# A nanobody against a Cohnella DUF306 domain-containing protein

The target was a DUF306 domain-containing protein from Cohnella, possibly just one domain of it: MWISWLLLLSSLLNGGPAPSSAAPAAVVHPQPVVPRWELDGVALGDDEWKVAAAWGRPGAIGEDEWHRECAIWSYDDGRNVGLCEGAVSFVQVTANAGRANLNGRELLLEDADLRQALGQPEFEAEDGWGVLNGDEAIKVFVDDRGELVSLDLFGAEC

The starting binder was this nanobody: QVQLQESGGGLVQSGGSLRLSCAASRNSVSFLIMGWYRQAPGNQRELVASIGFLGGTNYVDSVKGRFTISRDIAENTVYLQMNSLNPEDTAVYYCKGRSGPGTNADNYWGKGTQVTVSS

Residues are numbered sequentially along each chain, without an antibody scheme. Every structure and binding outcome here was computed, not measured.

The site offered aromatic side chains (Trp66, Phe90, Phe123, Phe154) among charged ones. At the start, binder Phe31 and Phe53 lay against Phe123, while binder Pro101 met Phe90 and Phe154. Binder Lys96 and Arg98 flanked target Trp66, forming salt bridges with Glu65 and Asp64, respectively. All mutations were in the binder.

## The CDR1 and CDR3 loops

We began with M34L/T103L/N107Y, which was predicted to bind more weakly than the starting design. Binder Met34 had only grazed target Trp66, Thr103 had brushed Ile72 and Gln92, and Asn107 had no consistent partner. The mutant could not be placed reliably, so the contacts offered no explanation.

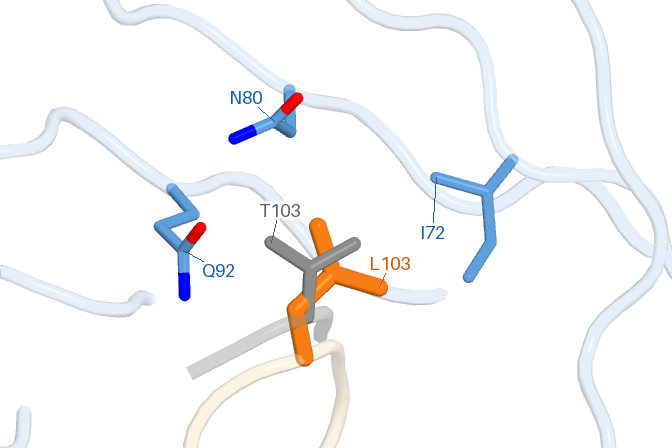
T103L near target Ile72, Asn80 and Gln92, with the old side chain gray, the new one orange and target residues blue. Only one of the repeated predictions is pictured each time, with dashes for its possible hydrogen bonds; the text follows the consensus of the predictions, so the two can differ.

Next came S30T, and predicted affinity was higher. In CDR1, Ser30 had made no lasting contact. Thr30 rested against target Phe123, and its backbone hydrogen-bonded to Asp127 and Lys139. The nanobody shifted, pairing its Asn27 backbone with that of target Glu126 and bringing Leu32 onto Phe154, while binder Phe31 left Phe123. Threonine's extra methyl group plausibly suited the aromatic ring and helped settle the loop. This mutant became the running best.

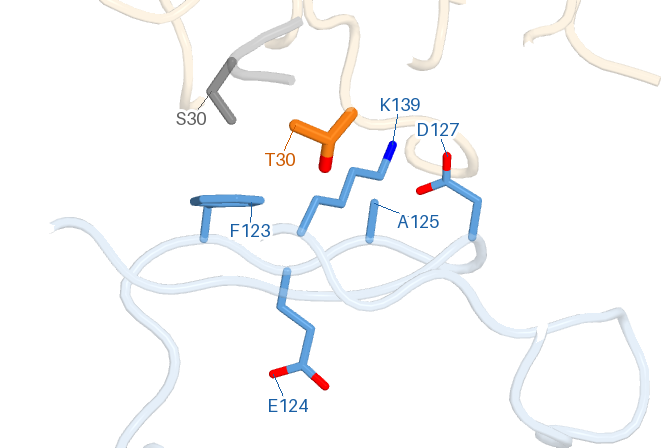
S30T with target Phe123, Asp127 and Lys139, the old binder overlaid on the new pose.

On that background, L32Y left predicted binding essentially unchanged. Binder Leu32 had contacted target Phe154. Tyrosine kept that contact and added packing and a hydrogen bond with Glu157. An extra hydrogen bond need not pay, since its partners must give up water. We kept leucine.

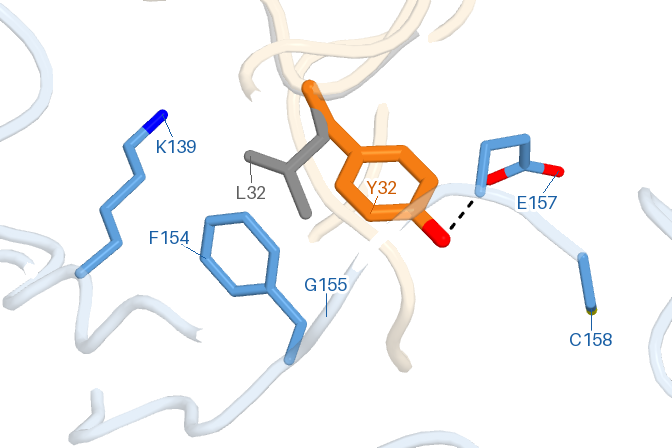
L32Y beside target Phe154 and Glu157.

## The surface around Leu132 and Lys139

L54R, in CDR2, was predicted to stabilize the complex greatly. Binder Leu54 had touched target Trp5, Asp135, Glu136, Gly155 and Ala156. In a shifted pose, Arg54 lay along Leu132, with its backbone hydrogen-bonded to Glu157. Binder Leu32 now also reached Phe123, Ala137 and Ala156. No salt bridge appeared for the arginine, so the gain may have come from this snugger seating of CDR1. S30T/L54R became the running best.

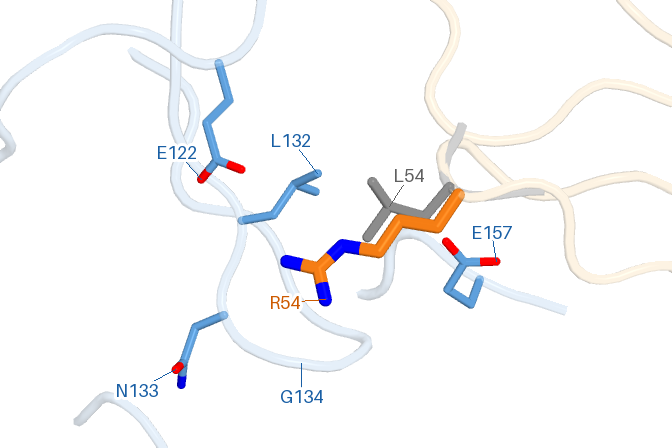
L54R with target Leu132 and Glu157, the old binder overlaid on the new pose.

With N27T/T30G/S99E, predicted binding was far weaker. These three binder positions had supplied backbone hydrogen bonds to target Glu126, Asp127 and Lys139, and the mutant had no dependable pose. Glycine may have loosened CDR1, or glutamate may have been repelled by Asp127, but the effects could not be separated.

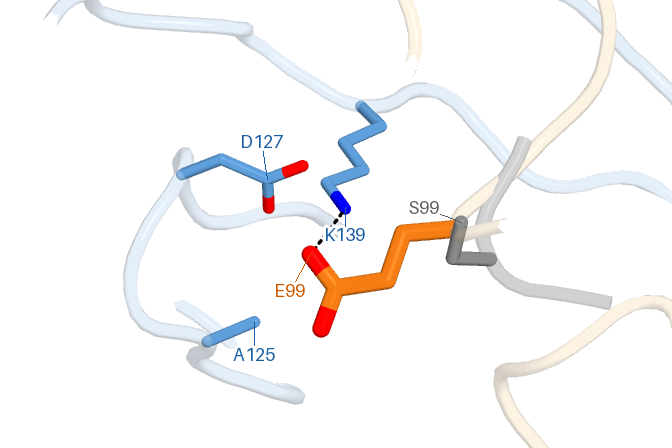
S99E near target Ala125, Asp127 and Lys139.

The combination L32V/S50N/P101K was computed to be unfavorable. The shorter Val32 retained only target Phe154 among leucine's partners, and position 50 still just skimmed Cys158. In CDR3, Pro101 had nestled against target Phe90, Phe141, Asp152 and Phe154. Lysine kept only Phe90 of these, though it hydrogen-bonded with Gln92 and Glu157. Those bonds probably did not repay the lost nonpolar packing.

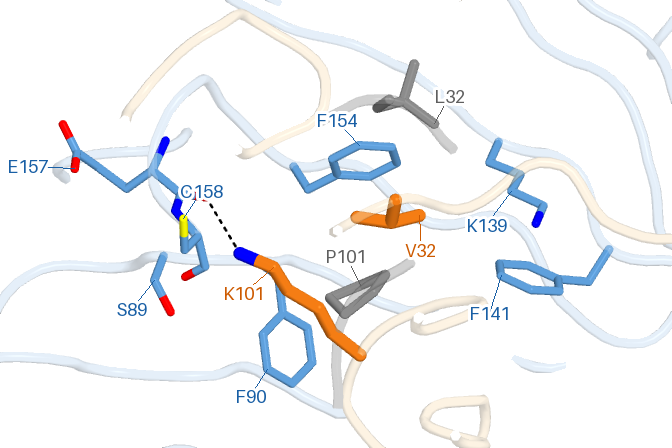
P101K and L32V with target Phe90, Phe141, Phe154 and Glu157.

S99T alone lowered predicted affinity. The backbone hydrogen bond from binder position 99 to target Lys139 survived, but binder Leu32 lost Ala137. A branched side chain may have nudged the neighboring loop, although the contacts explained little.

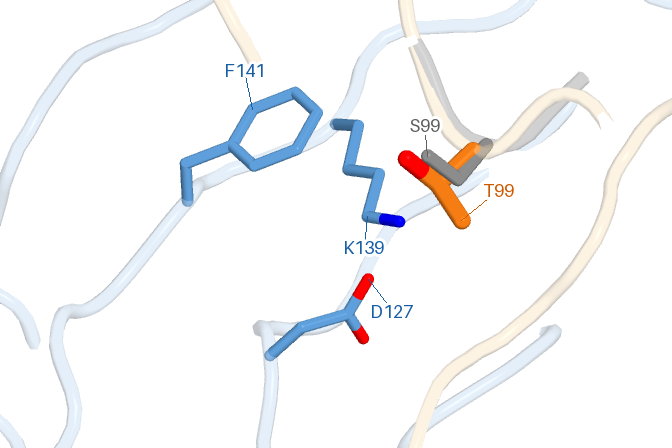
S99T among target Asp127, Lys139 and Phe141.

## The face around Phe123 and Phe154

We then came to L32Y/R54L/S99T, predicted to bind much more weakly. The nanobody moved, and Tyr32 held only target Phe154. Leu54 traded arginine's contacts for Asp135, Glu136, Ala137 and Gly155, while Thr99 kept its bond to Lys139 and added Phe141. The arrangement that had accompanied Arg54 seemed to unravel, with no single mutation clearly responsible.

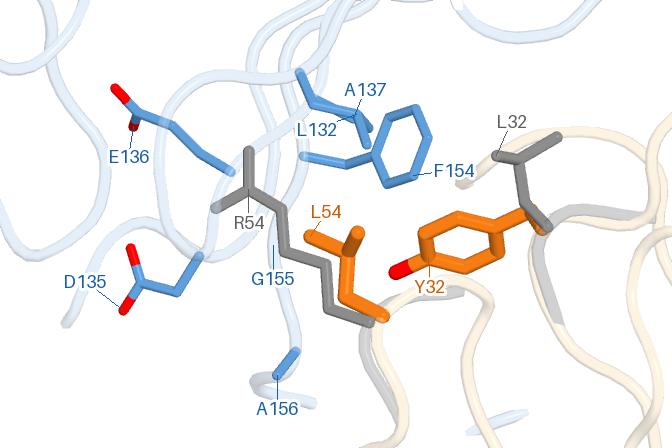
R54L and L32Y with target Leu132, Glu136, Ala137 and Phe154, the old binder overlaid on the new pose.

F53V was predicted to destabilize the complex severely. Binder Phe53 had spanned target Phe123 and Leu132, with a backbone hydrogen bond to Glu157. Valine retained only Leu132, and binder Leu32 lost Ala137 and Ala156. The large ring apparently both covered this hydrophobic patch and supported CDR1.

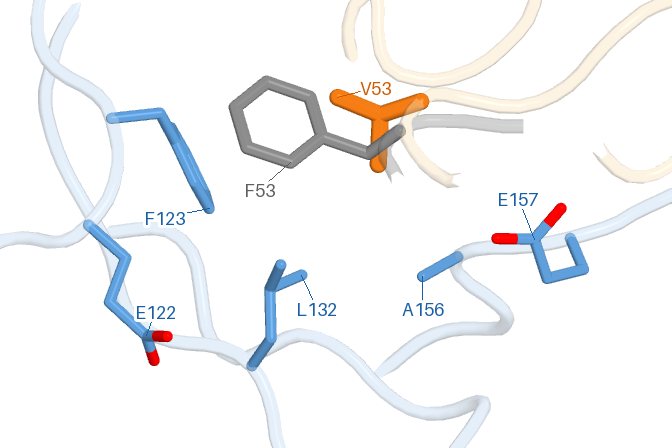
F53V with target Phe123, Leu132 and Glu157.

When L32Y was made alone on the Arg54 background, predicted affinity was far lower. Tyrosine touched target Phe154 and Cys158 but gave up Phe123, Ala137 and Ala156. The pose shifted, and binder Phe53 lost its bond to Glu157. The same mutation had been neutral earlier, which suggests that leucine now occupied a space too tight for tyrosine.

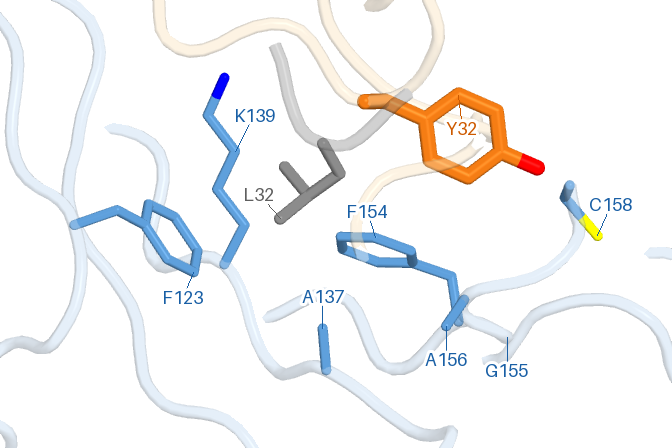
L32Y among target Phe123, Ala137, Phe154, Ala156 and Cys158.

R98K preserved a positive charge in CDR3, yet predicted binding was weaker. Both side chains made only glancing contact with target Phe154 and Gly155. Binder Asn104 exchanged Phe141 for Trp66, and Thr30 lost its backbone bonds to Asp127 and Lys139, so the cost was probably indirect.

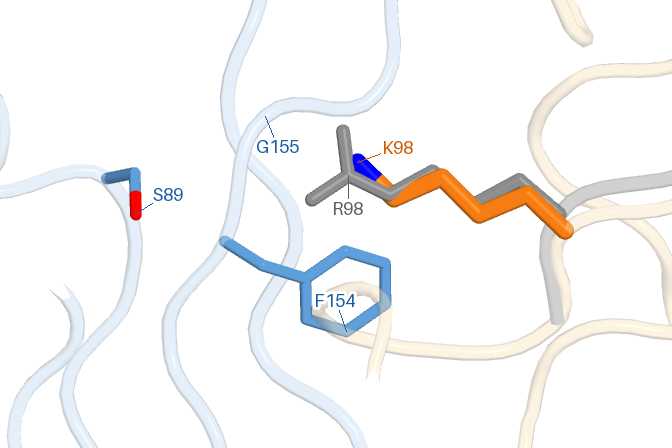
R98K near target Phe154 and Gly155.

N27D/F53Y/S99A was also predicted to bind more weakly. Binder Asp27 and Ala99 preserved their backbone bonds to target Glu126 and Lys139. Tyr53 still covered Phe123 and Leu132, but bonded to the Glu122 backbone instead of Glu157. Binder Thr30 again lost its backbone bonds, a possible cause that could not be assigned to one mutation.

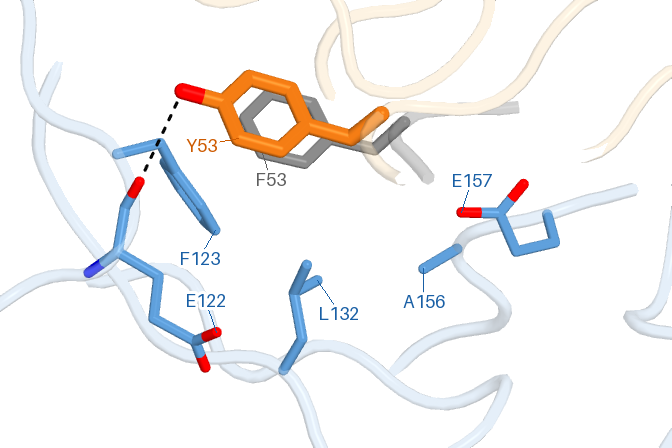
F53Y with target Glu122, Phe123, Leu132 and Glu157.

## The target's C-terminus and the Trp66 side

G52H was computed to be strongly unfavorable. Gly52 in CDR2 had lightly touched target Ala156, Glu157 and Cys158. Histidine pressed against these and Phe154, and hydrogen-bonded to the Gly155 backbone. But the nanobody shifted, pulling its Leu32 from Phe123, Ala137 and Ala156. The added bulk likely displaced more valuable contacts than it made.

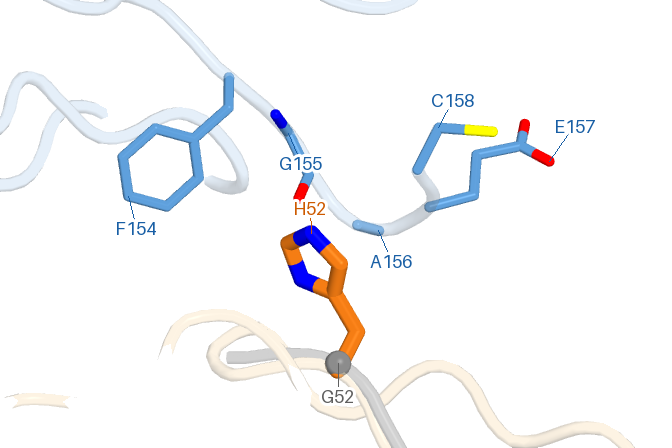
G52H against target Phe154 through Cys158, the old binder overlaid on the new pose.

For R54L/G100S/T103Y, predicted binding was stronger. Binder Gly100 and Thr103 had scarcely engaged the target. Ser100 now hydrogen-bonded to target Gln92 and Asp152 and touched Phe141, while Tyr103 lay against Ile72 and bonded to the Glu63 backbone. In the new pose, Leu54 left Leu132 and the Glu157 bond for Glu136, Phe154, Gly155 and Ala156, and binder Ile33 reached Trp66 and Cys158. The added CDR3 contacts may have made arginine dispensable, but no mutant isolated their contribution. This became the running best.

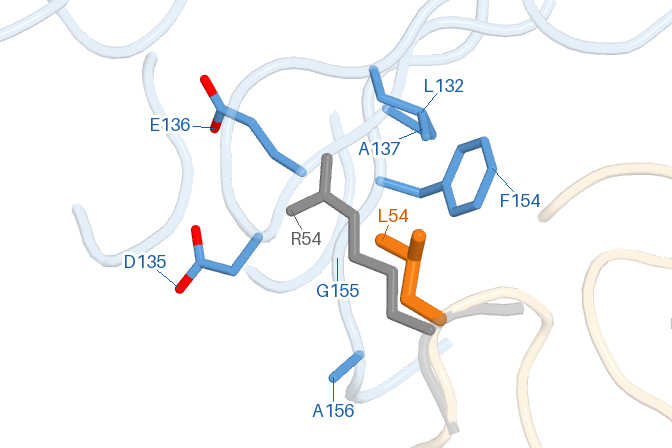
R54L with target Leu132, Glu136, Phe154 and Ala156, the old binder overlaid on the new pose.

I33L made no appreciable difference to predicted affinity. Either side chain at this CDR1 position contacted target Trp66 and Cys158, suggesting that hydrophobic bulk mattered more than branching. Isoleucine stayed.

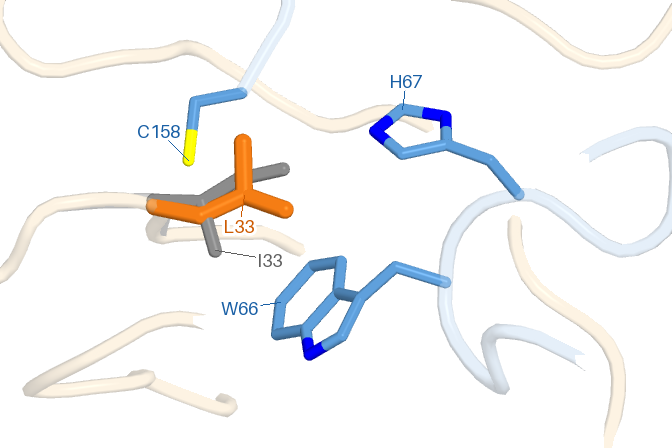
I33L with target Trp66, His67 and Cys158.

With R98L, predicted binding was likewise about the same. In this pose, binder Arg98 formed a salt bridge with target Asp64 and lay against Trp66. Leucine kept only the Trp66 contact, and binder Asn104 lost its bond to Gln92. The salt bridge evidently added little, perhaps because water competed for the charges. Arginine stayed.

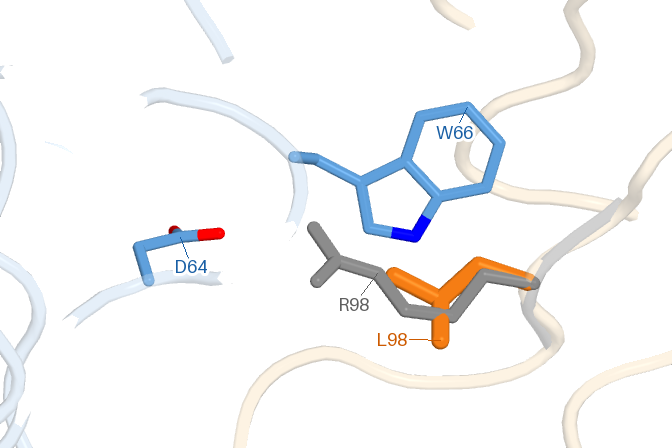
R98L beside target Asp64 and Trp66.

## The whole interface

The best design overall carried S30T/G100S/T103Y, with position 54 back to leucine. It had a confidently modelled interface and was predicted to bind far more tightly than the start: QVQLQESGGGLVQSGGSLRLSCAASRNSVTFLIMGWYRQAPGNQRELVASIGFLGGTNYVDSVKGRFTISRDIAENTVYLQMNSLNPEDTAVYYCKGRSSPGYNADNYWGKGTQVTVSS

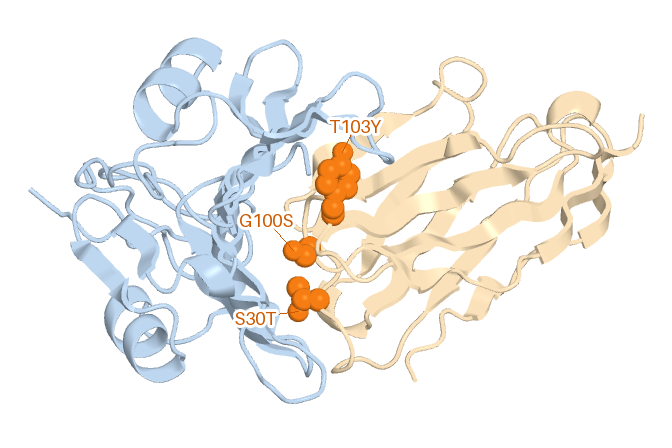
The final complex, with the target pale blue, the binder pale orange and side chains that differ from the start as orange spheres.

The predictions favored covering the target's aromatic patches while preserving backbone hydrogen bonds to Glu126, Asp127 and Lys139. Around target Phe123 and Phe154, that meant threonine at binder position 30, leucine at 32 and a large ring at 53. The preference at 54 appeared to depend on the pose and on CDR3.

In CDR3, the favored design combined small polar serines at 99 and 100 near target Lys139, Gln92 and Asp152, proline at 101 against Phe90, and tyrosine at 103 against Ile72. Target Trp66 accepted either isoleucine or leucine at binder position 33, and arginine or leucine at 98.

The predictions argued against bulk at 52, shrinking 53, branching at 99 and, in the Arg54 pose, tyrosine at 32 or lysine at 98. New contacts were generally a poor trade when they unseated CDR1 without compensation elsewhere.